Target: methylated-DNA--[protein]-cysteine S-methyltransferase from an Actinomycetota bacterium, possibly one domain of it: MRPKPVELSADSFNTTNGTGWIIFSDRGLRALKLPKTGAKQPAGTRLKKTNISKMLEAYFKGKKTVFDAKIDWSQYSEFEKKTLAGCAQIKYGEKISYKELARKIKSDKAFRAVGNALNKNRLPGIIPCHRIVRSDGSPGGFASGETTKKRLLELEKI
Starting binder, a nanobody, numbered sequentially from its first residue: QVQLQESGGGTVQPGGSLKLSCSAAPEIRSRISAMGWFRQAPGQEREFVAGITKRLGYPYYADSVKGRFTISRDNAMNAVYLQMNSVKAEDTAVYYCAAAKRGYSWDDEKEYDYWGQGTQVTVSS

This is the structural model for those sequences.
């Protein structure tokens, strides 16, 4: 007897920078493919509409958006979940340092471990890792690249 | 007057199930970022059971209840629910609903700003 495979669905959303894709399961959102020209439906998914796509379109148009969605947390370690859930509490238009996030979640680990956990984020924008920056104000690392992080910060006017 | 109201406590046999509910008063709903449950057995310190965040619905459980208890909430975090399955004698306690204005360490009692009066859960044959 083998485990039941996780069935993945996807929905697209359109922006001036191209098409993005949101991937989800019955457990919740799993991954966001940021908008780019010519983006194709992710392999291994079936098309299924979700209301999150409309929220993502509004977000990428620069509208203040507070995402309220079920997340499939099963893909993360306990420390990654704690770090990402803490990151999710940072409000639209605000930013804090890696050190400050570590302090807020009461991490006994170095702030490098916090950064590594943030880099596991599969839902950029929705889980707002871009709002965590270095103490000198520079962006720091980002799973989708530093240029993408800067664009998300600019989108929120920070 | 009452900011958090628990309900659903009572007596249940070992291996049975019980569902606790907690509603938040309207005046605190916009201020809270997480809600959860703690419990206290006689002669023991109050301990964390489960919590859930308002943003993105992150559920967090004490190791002693993982796989047996499920926390859930309504859309606006007006209420939270604790589904207790496969209950054991050691689950006997007063269960307190709690809510936090800011939530970064959801297993820490000191992070919670609002507390209910408690509801008794008794596991007995």
């Amino acid at each position: 007897m083998r485990p039941k495979p996780v069935e993945l669905s996807a929905d697209s959303f359109n922006t001036t920078n191209g098409t993005g894709w949101i991937i989800f399961s019955d457990r919740g959102l799993r991954a966001l493919k940021l908008p780019k020209t010519g983006a194709k439906q992710p392999a291994g998914t079936r098309l299924k509409k979700t209301n999150i796509s409309k929220m993502l379109e509004a977000y990428f148009k620069g509208k203040k958006t507070v995402f309220d969605a079920k997340i499939d947390w099963s893909q993360y370690s306990e420390f990654e979940k704690k770090t990402l859930a803490g990151c999710a509490q940072i409000k639209y238009g605000e930013k804090i340092s890696y050190k400050e996030l570590a302090r807020k979640i009461k991490s006994d680990k170095a702030f490098r471990a916090v950064g590594n956990a943030l880099n596991k984020n599969r839902l950029p924008g929705i889980i707002p890792c871009h709002r965590i920056v270095r103490s000198d104000g520079s962006p720091g690392g980002f799973a989708s690249g530093e240029t993408t992080k800067k664009r998300l910060l600019e989108l929120e006017k920070i | 007057q009452v900011q958090l109201q628990e309900s659903g406590g009572g007596t249940v046999q070992p291996g049975g199930s019980l569902k606790l509910s907690c509603s938040a008063a309207p005046e605190i709903r916009s201020r809270i970022s997480a809600m959860g449950w703690f419990r206290q057995a006689p002669g023991q310190e109050r301990e964390f059971v489960a919590g859930i965040t308002k943003r993105l619905g992150y559920p967090y459980y004490a190791d002693s209840v993982k796989g047996r208890f499920t926390i859930s909430r309504d859309n606006a975090m007006n209420a939270v629910y604790l589904q207790m399955n496969s209950v054991k004698a050691e689950d006997t306690a007063v269960y307190y609903c709690a809510a936090a204005k800011r939530g970064y360490s959801w297993d820490d009692e000191k992070e919670y700003d609002y507390w209910g009066q408690g509801t008794q859960v008794t596991v007995s044959s």
Every structure and every binding effect described here was computed; nothing was measured in a laboratory.

The first step took the starting binder as the parent sequence and made one mutation, glycine 103 to valine. Gly103 sat in the third binding loop (CDR3), where it made only slight contact with the target's Gln89. Swapping in valine was predicted to leave the nanobody a weaker binder of the target, so the parent sequence stayed as it was. No dependable placement came out for the variant, so the contacts do not explain the loss.

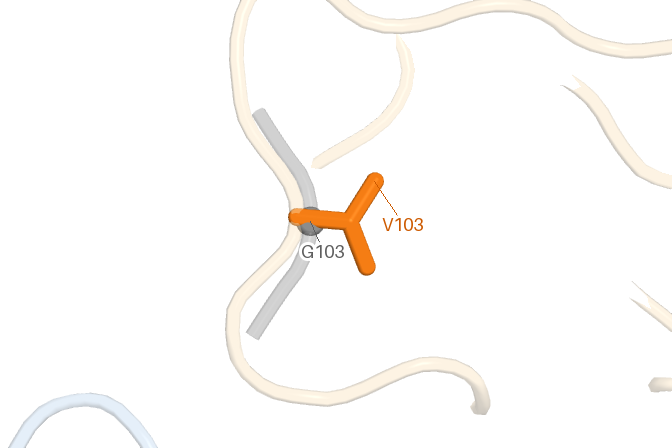
Close-up of glycine 103 to valine, with the old side chain in gray and the new one in orange; no target residue, which would be blue, is close enough to be drawn. Here and below, any dashes link polar atoms that lie close in one sampled model; the text goes by what most predictions agree on, which may be fewer bonds.

The second step combined three mutations: arginine 55 to leucine, tyrosine 58 to aspartate, and aspartate 108 to glutamate. In the second binding loop (CDR2), Arg55 lay against the target's Lys91, with the like-charged Arg131 nearby, and Tyr58 covered Trp73, Lys81 and Ala85. In CDR3, Asp108 formed a salt bridge with the target's Lys106. Engagement of the target by the triple variant was predicted to wane severely, and the parent sequence was kept. The variant could not be placed with confidence. A charged aspartate probably suited the Trp73 and Ala85 surface poorly, but the three changes came together and none can be blamed alone.

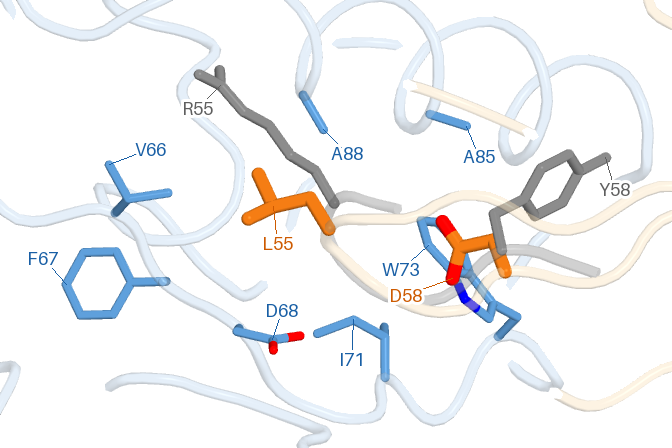
Close-up of arginine 55 to leucine and tyrosine 58 to aspartate, the variant laid onto the earlier design's pose, near target residues Phe67, Asp68, Trp73 and Ala85.

The third step made a single mutation in CDR3, tyrosine 104 to glycine. Tyr104 had one of the broadest contacts in the interface, lying against the target's Gly86, Gln89, Ile90, Lys104 and Ile105. Should glycine be adopted, the prediction was that the target would be held far more weakly, so the mutation was not carried forward. No reliable new contacts could be read. The likely reason is simple: glycine has no side chain with which to cover those five residues.

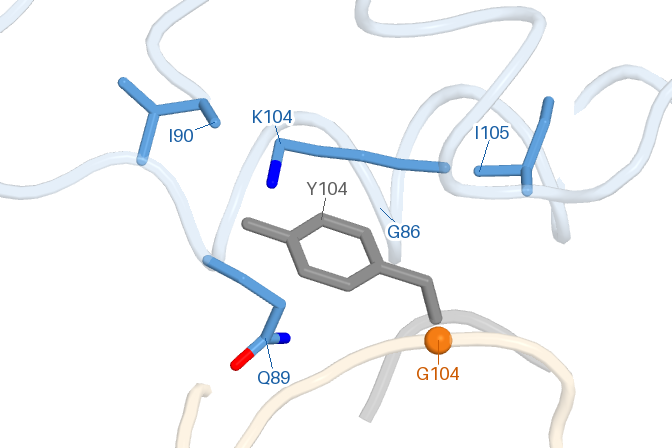
Close-up of tyrosine 104 to glycine, the variant laid onto the earlier design's pose, with target residues Gly86, Gln89, Ile90, Lys104 and Ile105.

The fourth step returned to position 58 in CDR2, this time with tyrosine 58 to methionine. The tyrosine still lay over the target's Trp73, Lys81 and Ala85. Engineered into the parent sequence, the mutation was predicted to tighten binding to the target, and the methionine variant became the new parent sequence. Met58 touched the same three residues. Elsewhere, the binder's Leu56 lost its contact with Ala88, and its Trp106 lost its contact with Gln89. The contact list therefore does not account for the gain; perhaps a flexible, largely nonpolar side chain simply fitted this patch better.

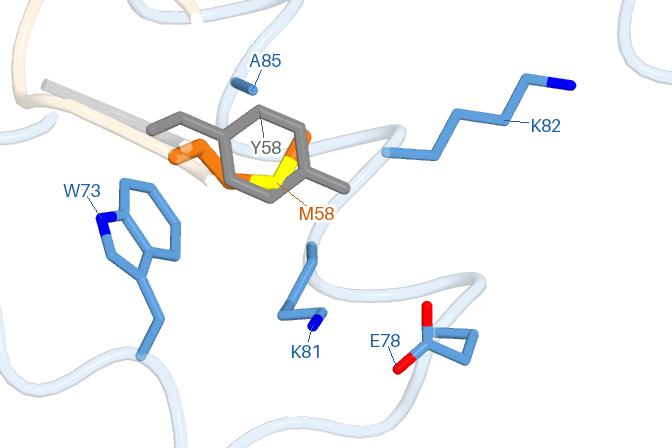
Close-up of tyrosine 58 to methionine, with target residues Trp73, Glu78, Lys81, Lys82 and Ala85.

The fifth step tested arginine 55 to lysine, a swap of one positively charged side chain for another. In the current parent sequence, the side chain of Arg55 hydrogen-bonded to the backbone of the target's Phe67. The variant's predicted affinity decreased greatly relative to the parent sequence, which was retained. The prediction settled on no trustworthy arrangement for Lys55. Both residues carry a positive charge, so charge alone does not explain the result, and the contacts offer no further answer.

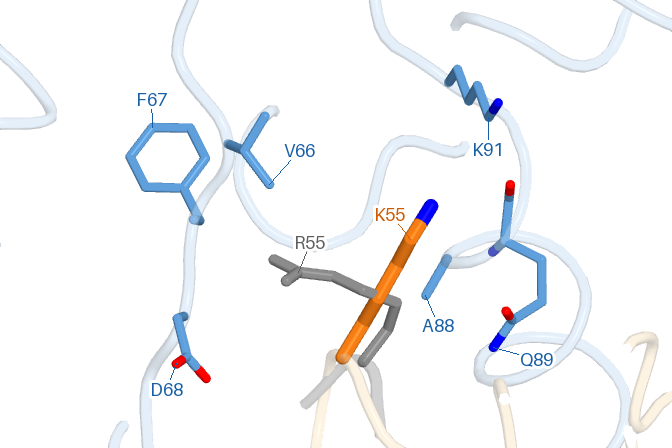
Close-up of arginine 55 to lysine, the variant laid onto the earlier design's pose, near target residues Val66, Phe67, Asp68 and Lys91.

The sixth step joined three mutations: leucine 56 to arginine, tyrosine 104 to glycine, and tryptophan 106 to isoleucine. Leu56, in CDR2, nestled against the target's Ile71, Ile126 and Ile127, and its backbone hydrogen-bonded to Trp73. In CDR3, Tyr104 covered Gly86, Gln89 and Lys104, while Trp106 lay on Lys82 and Ala85. Swapping in all three was predicted to leave a far weaker binder of the target, and the parent sequence stood. Once more, no contacts could be trusted. A charged arginine facing three isoleucines and the loss of the tyrosine ring are both plausible causes, but this step cannot separate them.

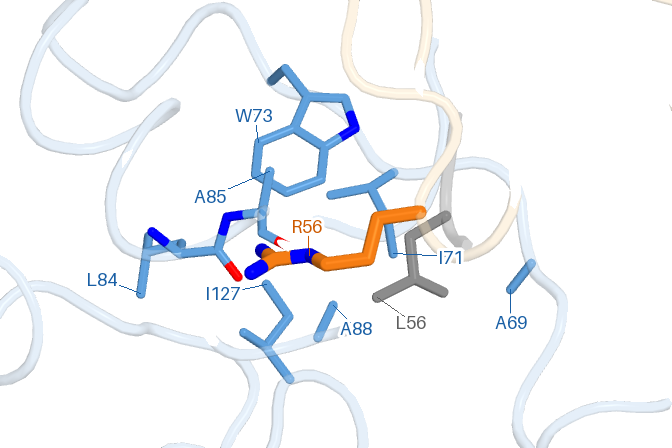
Close-up of leucine 56 to arginine, the variant laid onto the earlier design's pose, near target residues Ile71, Trp73, Ala88 and Ile127.

The seventh step also made three mutations: threonine 53 to leucine, arginine 55 to lysine, and glycine 103 to valine. Thr53, in CDR2, made only marginal contact with the target's Ala85 and Gln89. Arg55 hydrogen-bonded to the backbone of Phe67, and Gly103 lightly touched Gln89. Engagement of the target by this variant was predicted to intensify strongly, and all three mutations entered the parent sequence. Leu53 now rested on Ala85. Lys55 lay against Val66 and Asp68, formed a salt bridge with Asp68, and shared a backbone-to-backbone hydrogen bond with Ala69. The backbone of Val103 hydrogen-bonded to Gln89. The binder's Ser33 and Arg102 also gained hydrogen bonds to Gln89, Arg102 to its backbone, and Asn75 gained one to Asp68. In exchange, Leu56 let go of Ile127, while Met58 and Trp106 let go of Ala85. Lysine 55 and valine 103 had each been predicted to weaken binding when introduced alone into earlier parents, so the gain probably belongs to the combination.

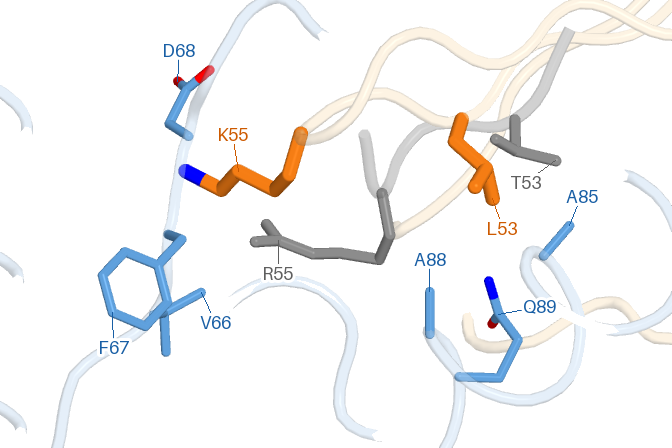
Close-up of arginine 55 to lysine and threonine 53 to leucine, with target residues Val66, Phe67, Asp68, Ala85, Ala88 and Gln89.

The eighth step reversed a charge in CDR3 with arginine 102 to aspartate. The side chain of Arg102 hydrogen-bonded to the backbone of the target's Gln89, formed a salt bridge with Glu94, and lay along Lys91 despite their like charges. Should aspartate be adopted, the target was expected to be held more weakly, so Arg102 stayed. Asp102 made a new salt bridge with Lys91, and Met58 regained Ala85, but the links to Gln89 and Glu94 were gone. One new charge pair apparently did not repay those losses.

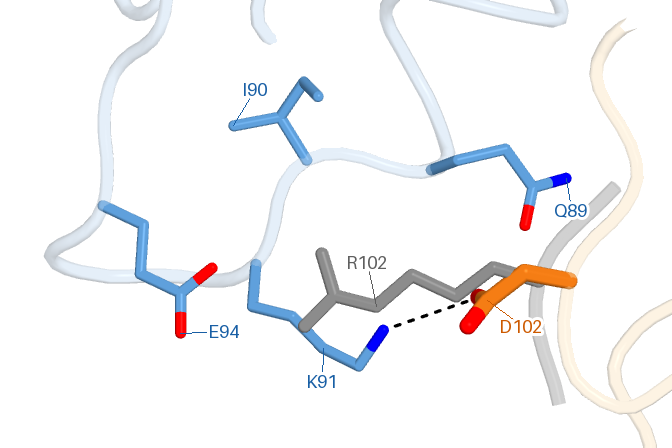
Close-up of arginine 102 to aspartate, with target residues Gln89, Ile90, Lys91 and Glu94.

The ninth step made the mutation methionine 35 to valine in the first binding loop (CDR1). Met35 had no lasting contact with the target. Engineered into the parent sequence, the mutation was predicted to preserve binding at about the same level, and it was not carried forward. Val35 made no lasting contact either, which fits a position that plays little direct part in the interface.

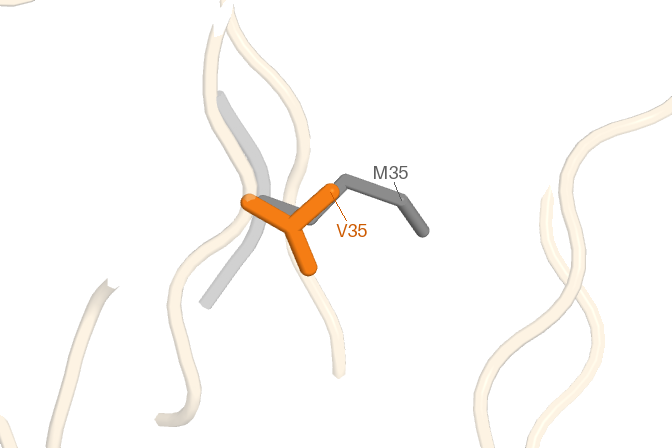
Close-up of methionine 35 to valine; no target residue is close enough to be drawn.

The tenth step changed three positions at once: leucine 53 to arginine, lysine 55 to tyrosine, and valine 103 to arginine. Leu53 rested on the target's Ala85. Lys55 contacted Val66 and Asp68, with its salt bridge to Asp68 and backbone pairing with Ala69, and the backbone of Val103 hydrogen-bonded to Gln89. The variant's predicted affinity fell far below that of the parent sequence, which was kept. The binder adopted a different pose. Arg53 now reached Val66 and Asp68 and hydrogen-bonded to the backbones of Phe67 and Ala88; Tyr55 lay on Asp68, Ala69 and Lys70, with a backbone hydrogen bond to Asp68; and Arg103 paired backbone to backbone with Val66. New contacts were plentiful, so their number does not explain the loss, and the three mutations cannot be told apart.

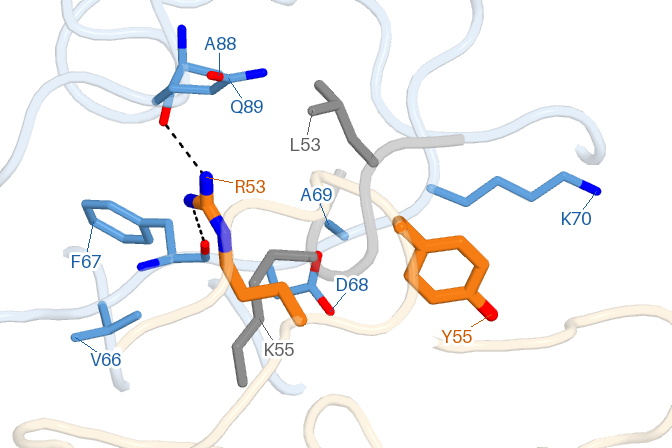
Close-up of lysine 55 to tyrosine and leucine 53 to arginine, near target residues Val66, Phe67, Asp68, Ala69, Lys70, Ala88 and Gln89.

The eleventh step replaced the CDR3 ring with a branched nonpolar side chain: tyrosine 104 to leucine. Tyr104 again covered the target's Gly86, Gln89, Ile90, Lys104 and Ile105. Swapping in leucine was predicted to leave a much weaker binder of the target, so the tyrosine remained. The variant had no well-defined placement. Leucine is nonpolar but lacks an aromatic ring, which suggests that greasiness alone was not enough here.

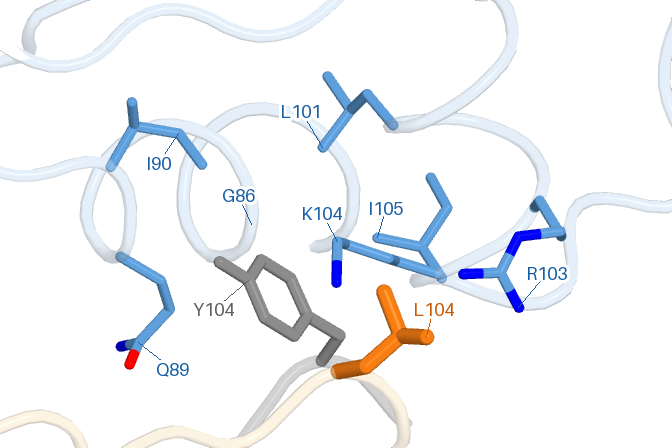
Close-up of tyrosine 104 to leucine, the variant laid onto the earlier design's pose, near target residues Gly86, Gln89, Ile90, Lys104 and Ile105.

The twelfth step made the CDR3 mutation tryptophan 106 to arginine. In the current parent sequence, Trp106 only grazed the target's Ala85. Engagement of the target by the arginine variant was predicted to wane drastically, and the tryptophan was retained. No new contacts could be assigned with confidence. Such a light contact does not explain so large a loss, so the cause remains open.

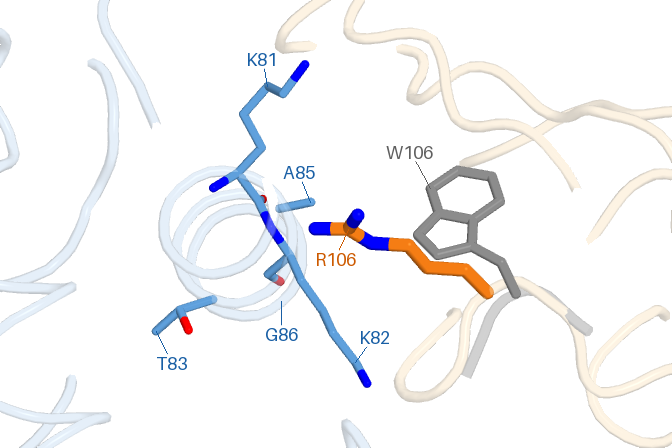
Close-up of tryptophan 106 to arginine, the variant laid onto the earlier design's pose, near target residues Lys81, Lys82, Thr83, Ala85 and Gly86.

The thirteenth step isolated position 55 in CDR2 with lysine 55 to valine. Lys55 lay on the target's Val66 and Asp68, held a salt bridge with Asp68, and paired through its backbone with Ala69. Should valine be adopted, the target was predicted to be held far more weakly, and lysine stayed in the parent sequence. Val55 merely skimmed Val66, Phe67 and Asp68. Being short and uncharged, it could not replace the salt bridge, which probably contributed to the loss.

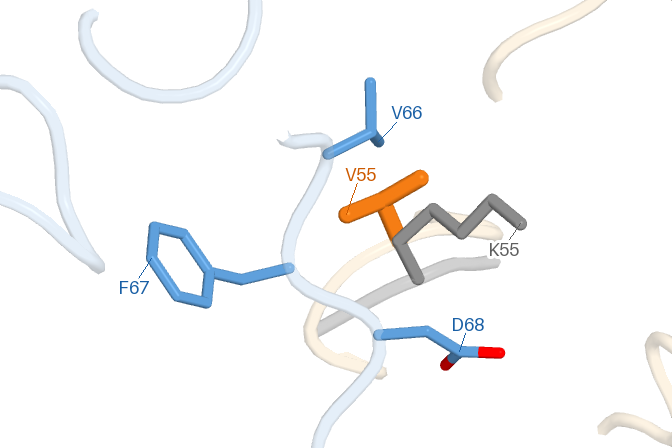
Close-up of lysine 55 to valine, with target residues Val66, Phe67 and Asp68.

The fourteenth step altered three CDR2 positions: leucine 53 to threonine, leucine 56 to isoleucine, and glycine 57 to phenylalanine. Leu53 rested on the target's Ala85, Leu56 lay on Ile71 with a backbone hydrogen bond to Trp73, and Gly57 just touched Trp73. Engineered into the parent sequence, the trio was predicted to loosen binding to the target greatly, and none of it was kept. Thr53 made only faint contact with Gln89. Ile56 stayed on Ile71 but lost its bond to Trp73. Phe57 lay on Lys70 and formed backbone hydrogen bonds with Ala69 and Trp73. The binder's Asp108 gained contact with Lys106, while Asn75 lost its hydrogen bond to Asp68. A bulky ring in place of glycine may have disturbed the loop, but the share of each mutation is unknown.

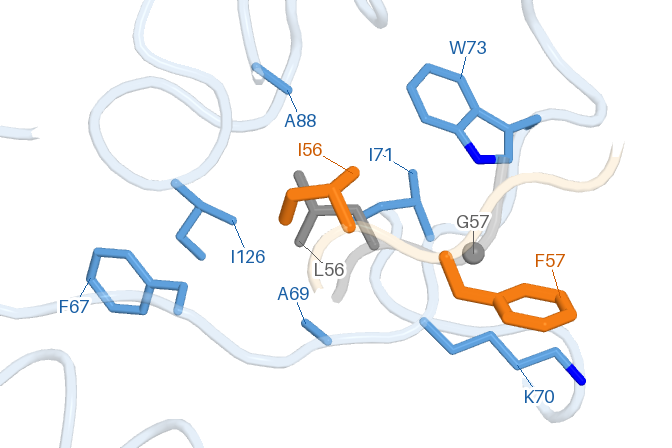
Close-up of leucine 56 to isoleucine and glycine 57 to phenylalanine, near target residues Phe67, Ala69, Lys70, Ile71, Trp73, Ala88 and Ile126.

The fifteenth step went back to CDR3 with arginine 102 to asparagine. Arg102 still joined the backbone of the target's Gln89, lay along Lys91 and paired with Glu94. The variant's predicted affinity decreased relative to the parent sequence, and the arginine was kept. Asn102 preserved the hydrogen bond to the Gln89 backbone, and Leu53 gained contact with Gln89, but the contacts with Lys91 and Glu94 disappeared. Asparagine is shorter and uncharged, so the missing salt bridge to Glu94 is a likely part of the cost.

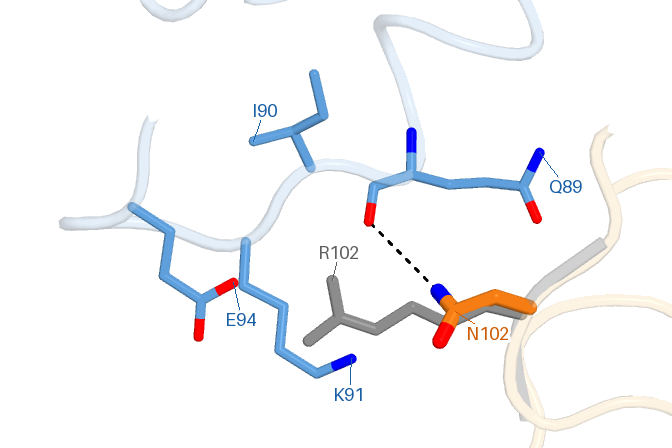
Close-up of arginine 102 to asparagine, with target residues Gln89, Ile90, Lys91 and Glu94.

The sixteenth step introduced a negative charge in CDR2 with proline 59 to glutamate. Pro59 had no lasting contact with the target. Swapping in glutamate was predicted to leave the nanobody a stronger binder of the target, and the variant became the new parent sequence. Glu59 came only lightly against Lys81, while the neighboring Met58 regained Ala85. Attraction between the opposite charges of Glu59 and Lys81 may have helped, though the contact was slight.

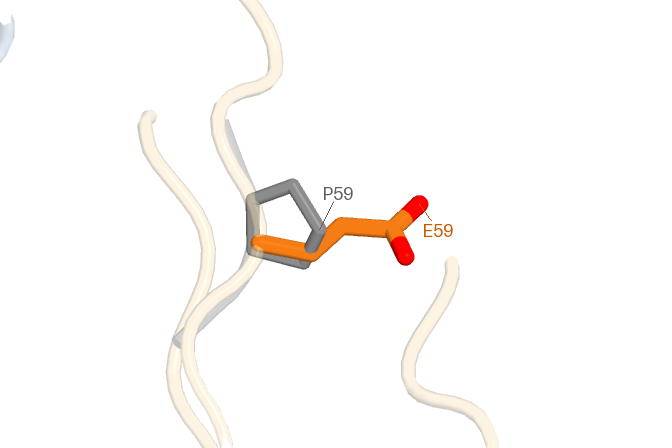
Close-up of proline 59 to glutamate; no target residue is close enough to be drawn.

The seventeenth step removed only a hydroxyl group, with tyrosine 104 to phenylalanine in CDR3. Tyr104 covered the target's Gly86, Gln89, Ile90, Lys104 and Ile105. Engagement of the target by the phenylalanine variant was predicted to persist nearly unchanged, and the parent sequence kept its tyrosine. Phe104 held all five contacts and added Leu101. The aromatic ring thus appears to matter more than the hydroxyl.

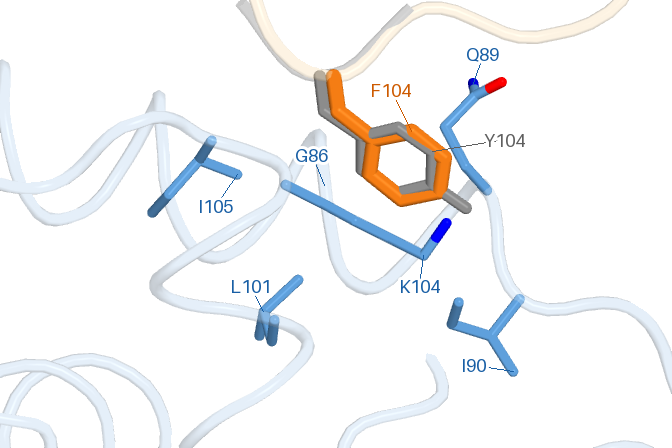
Close-up of tyrosine 104 to phenylalanine, with target residues Gly86, Gln89, Ile90, Leu101, Lys104 and Ile105.

The eighteenth step combined glycine 57 to lysine, methionine 58 to glutamate, and glutamate 111 to phenylalanine. Gly57 just touched the target's Trp73, Met58 covered Trp73, Lys81 and Ala85, and Glu111, in CDR3, lay at the edge of Lys104 and Lys106. Should these mutations be adopted, the target was predicted to be held far more weakly, so the parent sequence stood. The binder shifted to another pose. Lys57 found no lasting partner, Glu58 turned to the target's Lys54, and Phe111 lay on Asp26, Arg27 and Lys70. Losing the nonpolar methionine from the Trp73 patch may have contributed, but the mutations were not tested apart.

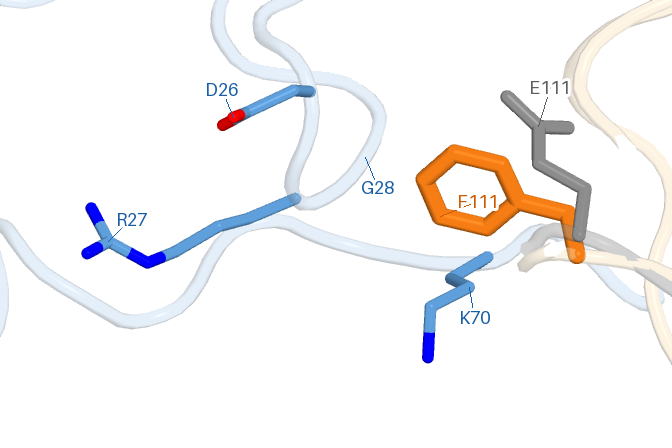
Close-up of glutamate 111 to phenylalanine, the old binder laid onto the new pose, with target residues Asp26, Arg27, Gly28 and Lys70.

The best design overall was therefore the parent sequence left by the sixteenth step. It carried leucine 53, lysine 55, methionine 58, glutamate 59 and valine 103, and was predicted to bind far better than the starting nanobody.

Best design: QVQLQESGGGTVQPGGSLKLSCSAAPEIRSRISAMGWFRQAPGQEREFVAGILKKLGMEYYADSVKGRFTISRDNAMNAVYLQMNSVKAEDTAVYYCAAAKRVYSWDDEKEYDYWGQGTQVTVSS

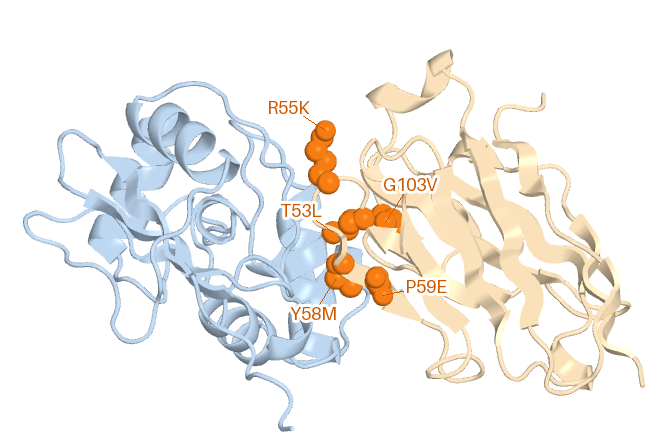
The whole final complex, with the target in pale blue, the binder in pale orange, and the side chains that differ from the start as orange spheres.

What did the predictions favor against this target? The clearest lesson came from position 104. An aromatic side chain was needed over Gly86, Gln89, Ile90, Lys104 and Ile105: tyrosine and phenylalanine were nearly equivalent, while leucine and glycine were much worse. Position 102 favored arginine, which could reach both the Gln89 backbone and Glu94; neither aspartate nor asparagine kept both links.

In CDR2, position 58 favored methionine over tyrosine on the patch formed by Trp73, Lys81 and Ala85. Acidic replacements appeared only in poor combinations, so avoiding them there is sensible but not proven. Position 55 favored lysine near Asp68, but only in the background that also held leucine 53 and valine 103. Lysine alone did badly in an earlier parent, and valine did badly later. Leucines at 53 and 56 suited the nonpolar surfaces of Ala85 and Ile71, although their replacements were tested only in groups. Glutamate at 59, near Lys81, was favored by a plain margin.

Tryptophan 106 was best left alone, even though its contacts do not say why. Valine 103 is worth keeping only with its partners, since it looked unfavorable by itself at the start. Asp108 offers a negative charge to Lys106 and is reasonable to retain, but its replacement was never isolated. Position 35 tolerated valine and seems a poor place to look for gains. More broadly, the predictions favored a ring at 104, positive charge facing Asp68 and Glu94, negative charge facing the target's lysines, and nonpolar side chains between them. They also warned against judging a mutation outside its background, or a pose by its number of contacts.